The target was a flavin reductase-like domain-containing protein from Actinomycetes. Its site consisted of strands and adjoining loops, where arginines lay among prolines, tryptophans and a few acidic residues.

Target sequence: MPEGVRTQTKGAADAGPPPGPEEFRAVLSRLASGVVAVTGLDSEGRPAGLTVSSFVSVSLDPPLVSFCVARTSRTWPLLRAGGRVCVNILSEGQAADAARFAVRDADRFGGVRWRPSPAGLPVLDGGLAWLECTVREEHGAGDHDIVICHVDRLRGTGEAGPLVRFRGGYGRLEPSFD

Starting antibody Fv: VH: EVQLVQSGPELKKPGASVKVSCKASGYGATHYVLNWVRQAPGQGLEWMGWIITATGQTTYADDFKGRFVFSLDTSVSTAYLQISSLKAEDTAVYYCERIGPDWNWGQGTLVTVSS VL: DIQVTQSPSSLSASVGDRVTITCITSTDISNFLNWYQQKPGKVPKLLISGASELEPGVPSRFSGSGSGTDFTLTISSLQPEDVATYYCLQLYDDPYTFGQGTKVEIK

All structures and outcomes here were computed rather than measured, and real binding may differ. Numbering is sequential along each chain. Binder residues are marked heavy or light, and unmarked residues belong to the target. Each trial was compared with the template, the best design up to that point.

The first trial made the swap light G50P in CDR-L2, where the glycine grazed R153. Predicted binding was weaker. The variant could not be placed reliably, but proline may have restricted a backbone that needed glycine's freedom.

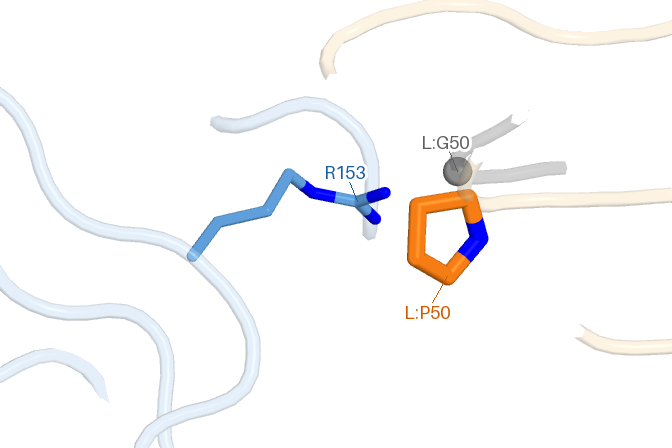
Light G50P is shown with the old residue in gray, the new one in orange and target R153 in blue. In every panel, a dashed line is a polar contact in that particular model; the description keeps to bonds found in a majority of the models.

Heavy T58P/light E53D altered CDR-H2 and CDR-L2 residues that had no lasting contact with the target. The pair was strongly disfavored by the calculation. No dependable complex emerged, and contacts did not explain the loss, although proline could have distorted the backbone beside heavy Q57, which hydrogen-bonded to W114.

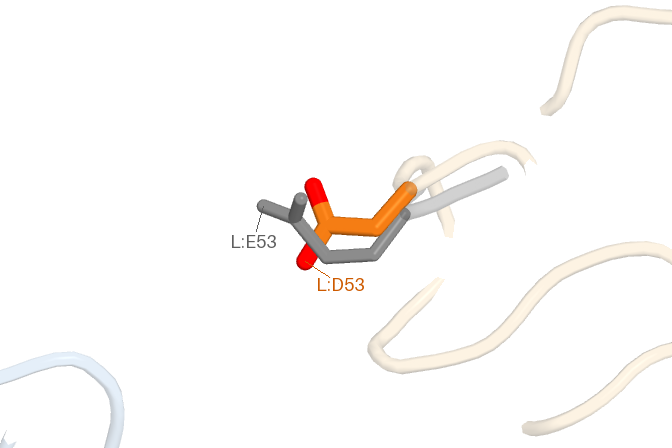
Light E53D is laid onto the template's pose, with no target residue near enough to draw.

In heavy A29S/light Y92N, the original CDR-H1 alanine rested against E44, while the CDR-L3 tyrosine lay along R155 and bonded to it through its own backbone. A large predicted loss followed, leaving the binding geometry uncertain. Both swaps reduced nonpolar character at a contact, and either could have been responsible.

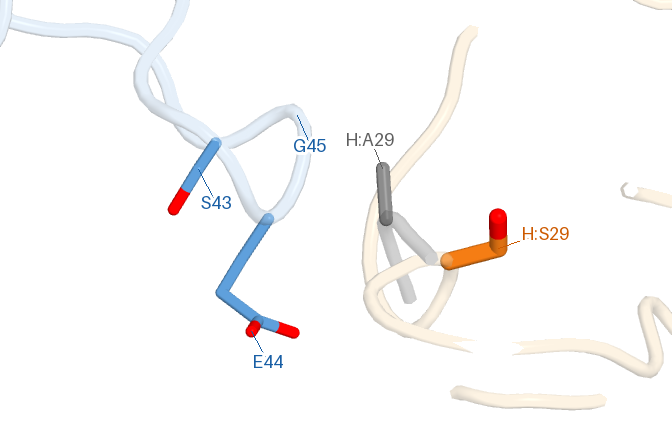
Heavy A29S is shown with target S43, E44 and G45.

Light F32Y/light D93V replaced a CDR-L1 ring nestled among P118, W130 and R153, and a CDR-L3 aspartate salt-bridged to R155. Predicted binding was much weaker, with no trustworthy pose. Valine could not pair with arginine, and the added hydroxyl may have crowded the ring's niche.

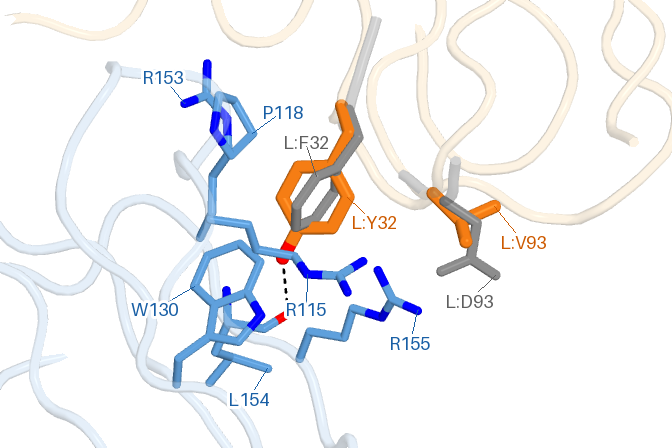
Light F32Y/light D93V appears with target P118, W130, R153 and R155.

Next came heavy H31S/light N31D. The CDR-H1 histidine touched G45 and R46 and shared a backbone hydrogen bond with E44, while the CDR-L1 asparagine bonded to R153 and the backbone of D152. The swaps were expected to reduce affinity sharply. No reliable arrangement was found, but serine offered less packing surface, and aspartate could not donate a hydrogen bond to a backbone carbonyl.

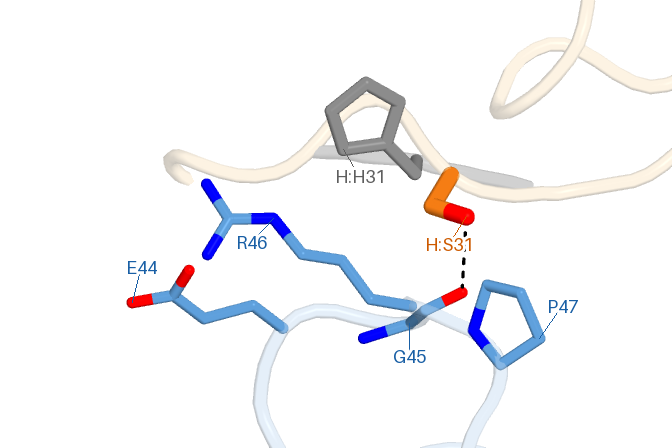
Heavy H31S is drawn beside target E44, G45, R46 and P47.

Heavy A54Y enlarged a CDR-H2 alanine that only brushed P47. The result was a predicted gain, and the variant became the template. Tyrosine lay against both R46 and P47, although light N31 lost its packing with R153. The ring probably covered surface beyond alanine's reach, since aromatic faces suit both arginine and proline.

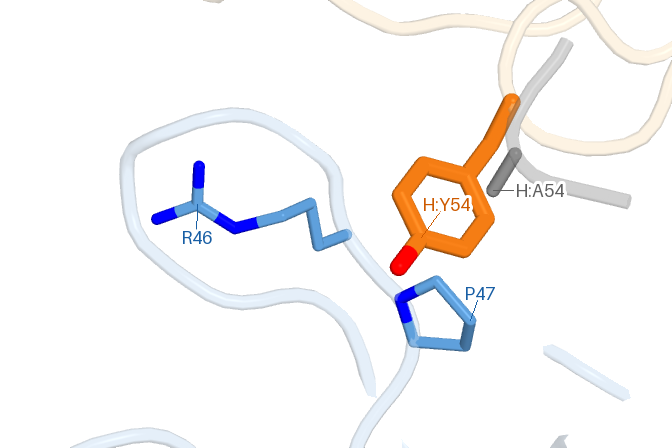
Heavy A54Y is shown with target R46 and P47.

Heavy V33L/light E53R changed a CDR-H1 valine touching P116 and a CDR-L2 glutamate near the similarly charged D152. The modelled interaction got much weaker. Leucine still met P116, but heavy T30 lost its backbone bond to E44, perhaps because the extra bulk shifted the loop. The arginine lay near R84, apparently trading one repulsion for another.

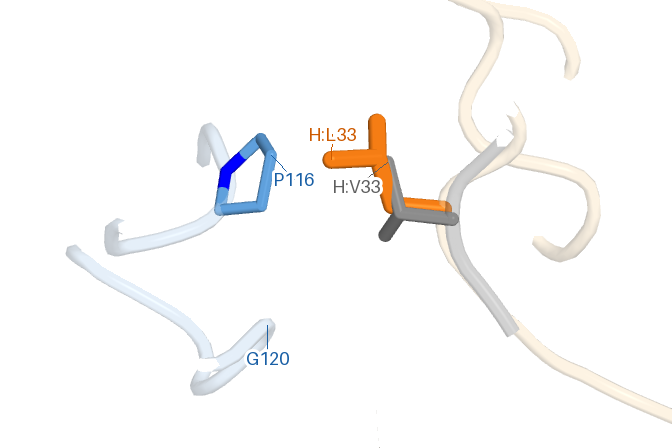
Heavy V33L appears with target P116 and G120.

Heavy D102N/light D94E involved a CDR-H3 aspartate without a regular target partner and a CDR-L3 aspartate paired with R115. The calculation favored the combination, and both swaps were carried forward. Glutamate kept the salt bridge, while asparagine remained out of contact. Heavy H31 gained packing with R46, heavy V33 with W114 and light N31 with R153, as heavy I99 left A119. The longer acid may have let the loops settle, though removing the heavy-chain charge could also have mattered.

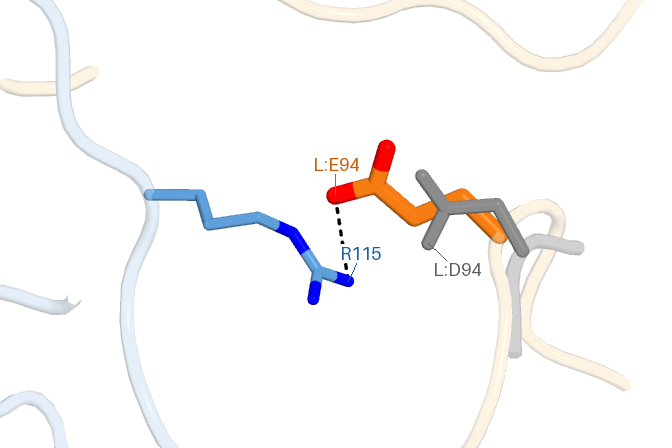
Light D94E is drawn with target R115.

Heavy P101H replaced a CDR-H3 proline that skimmed A119. Predicted binding was essentially unchanged, so the template stayed. Histidine made only glancing contact with G82 and R84. New packing between heavy W103 and P118 may have offset that lost by heavy V33 with W114 and light N31 with R153.

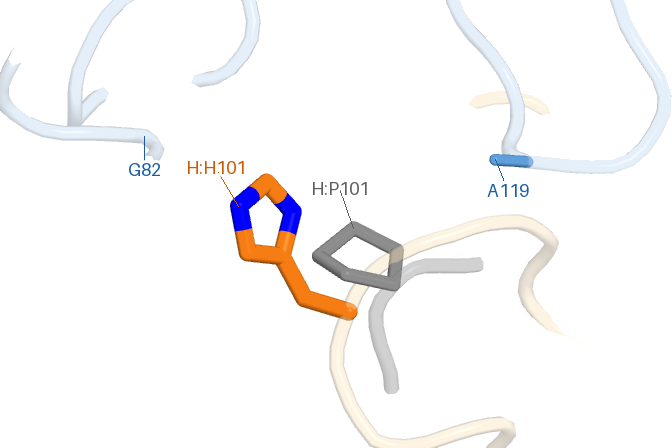
Heavy P101H is shown with target G82 and A119.

Heavy Y54W/light F32I exchanged the ring over R46 and P47 and the ring among P118, W130 and R153. This brought a large predicted loss and no credible pose. Branched isoleucine may have fitted poorly where a flat ring had been, or tryptophan may have been too bulky.

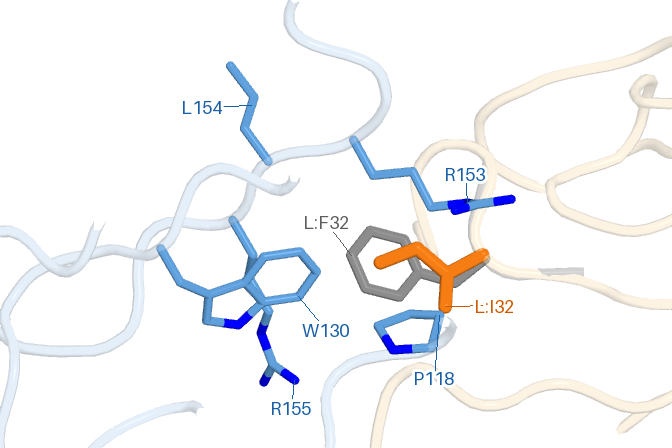
Light F32I appears with target P118, W130 and R153.

Heavy Q57L/light F32L changed the same phenylalanine along with the CDR-H2 glutamine bonded to the backbone of W114. The modelled interaction became far weaker. Heavy L57, unable to make that bond, scarcely reached W114, and light L32 kept W130 and R153 but lost P118. These losses apparently outweighed a new salt bridge between light E53 and R153.

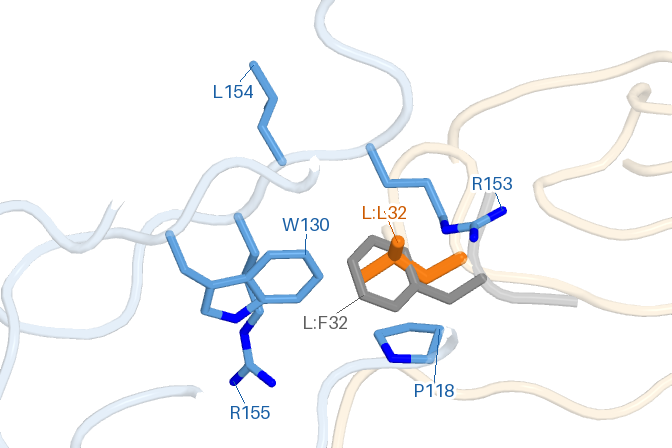
Light F32L is drawn with target P118, W130 and R153.

In heavy T30Y/light L91M, the original CDR-H1 threonine bonded to the backbone of E44 through both main chain and side chain, and the CDR-L3 leucine leaned on P118. The pair was expected to reduce affinity. Methionine still met P118, whereas tyrosine only grazed E44. The missing hydrogen bonds were a plausible cause, though neither swap was tried alone.

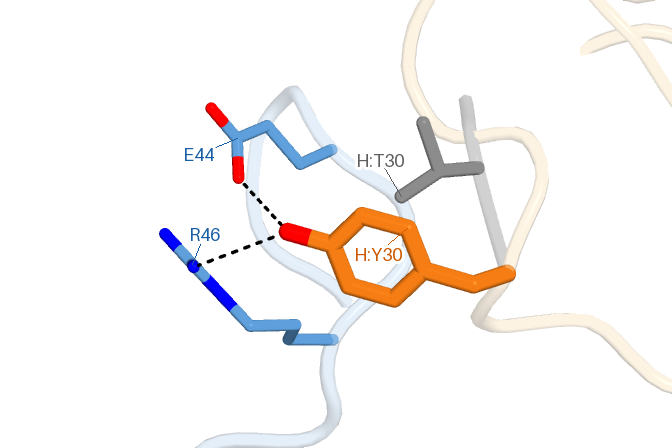
Heavy T30Y is shown with target E44 and R46.

Heavy I99M/light D93W replaced a CDR-H3 isoleucine against P116 and the aspartate paired with R155. The calculation strongly disfavored the variant and gave it no secure placement. Like the earlier valine, tryptophan removed the charge facing R155, although the more flexible methionine might also have contributed.

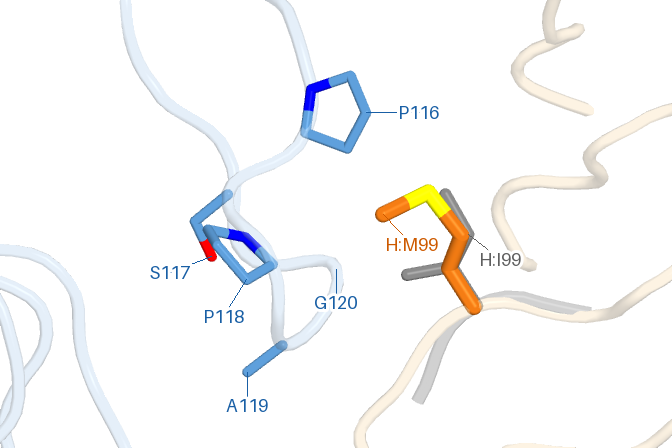
Heavy I99M appears beside the target stretch from P116 to G120.

Light L91Y changed only the leucine resting on P118. Predicted binding was far weaker. Tyrosine maintained that contact and heavy T30 gained a bond to E44, but light N31 lost its bond to the backbone of D152. The larger ring may have displaced neighboring CDR-L1.

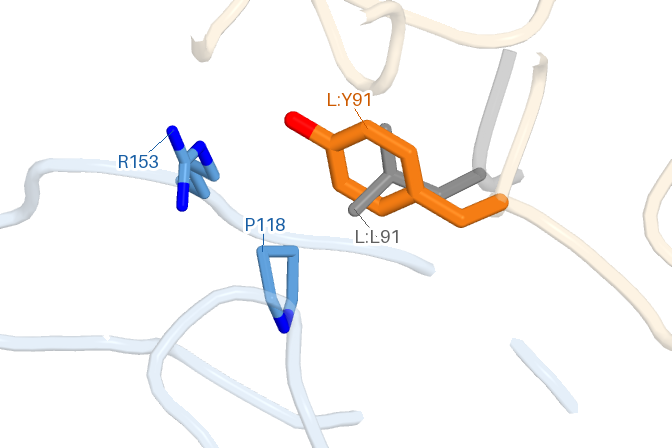
Light L91Y is drawn with target P118 and R153.

Light Y92S/light E94G trimmed the tyrosine lying along R155 and the glutamate paired with R115. The predicted loss was large. Serine hydrogen-bonded to R155 without covering it, and glycine made no lasting contact. Light D93 picked up R115 and heavy W103 bonded to the backbone of P118, but these seemingly could not replace the ring and the second acid.

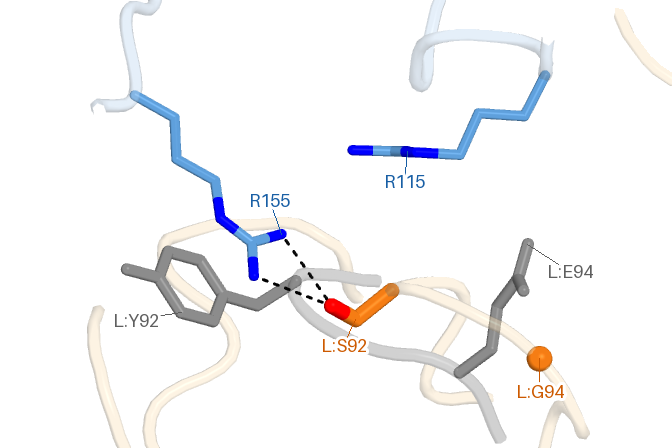
Light Y92S/light E94G is shown with target R115 and R155.

Heavy H31Y/heavy V33T altered the CDR-H1 histidine beside E44, G45 and R46, and the valine against W114 and P116. The modelled interaction got stronger, and this variant became the template. Tyrosine preserved the histidine's contacts, while threonine kept only P116. Heavy T30 gained a bond to E44, heavy I52 met P116 and heavy T55 met W114, although light N31 lost its packing with R153. The swaps may together have seated the heavy loops more closely.

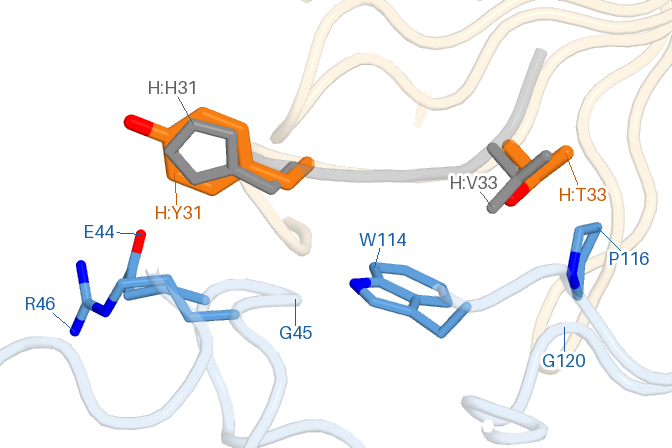
Heavy H31Y/heavy V33T appears with target E44, G45, R46, W114 and P116.

Heavy T53S removed a methyl group from a CDR-H2 residue with no persistent target contact. Expected affinity was about the same, and the template was retained. Serine likewise stayed clear of the target. Gains elsewhere, including a bond from heavy Y54 to D107, may have balanced the lost backbone bond between heavy T30 and E44.

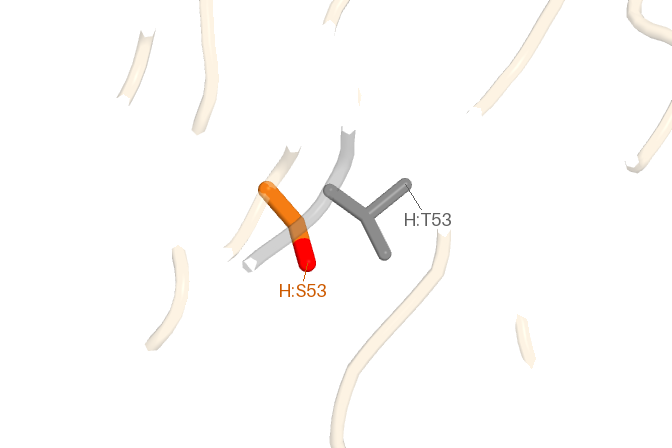
Heavy T53S is shown without target residues, none being close enough to draw.

The best design overall carried heavy H31Y/heavy V33T/heavy A54Y/heavy D102N/light D94E, and its predicted binding was far stronger than that of the starting antibody.

Final sequence: VH: EVQLVQSGPELKKPGASVKVSCKASGYGATYYTLNWVRQAPGQGLEWMGWIITYTGQTTYADDFKGRFVFSLDTSVSTAYLQISSLKAEDTAVYYCERIGPNWNWGQGTLVTVSS VL: DIQVTQSPSSLSASVGDRVTITCITSTDISNFLNWYQQKPGKVPKLLISGASELEPGVPSRFSGSGSGTDFTLTISSLQPEDVATYYCLQLYDEPYTFGQGTKVEIK

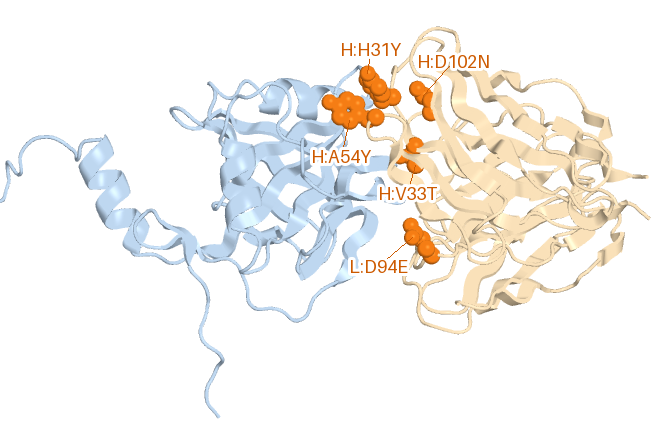
The final complex is shown with the target in pale blue, the binder in pale orange and the side chains changed from the start as orange spheres.

Against this target, the predictions favored aromatic rings over the stretch from G45 to P47, supplied by tyrosines at heavy 31 and heavy 54, with heavy T30 hydrogen-bonding to E44. Of the retained swaps, only heavy A54Y was tested alone. Around W114 and P116, the preferred design had a compact residue at heavy 33, nonpolar packing from heavy W50 and heavy I52, and an amide at heavy 57 to bond with the target backbone.

On the light chain, the predictions favored phenylalanine at light 32 and leucine at light 91 around P118, a hydrogen-bond donor at light 31 for D152, and tyrosine at light 92 along R155. Acids at light 93 and light 94 complemented R155 and R115. The changes to avoid, mostly inferred from paired swaps, were removing those acids or hydrogen bonds, replacing the light-chain rings, adding bulk at heavy 33 or light 91, and placing proline at light 50 or possibly heavy 58.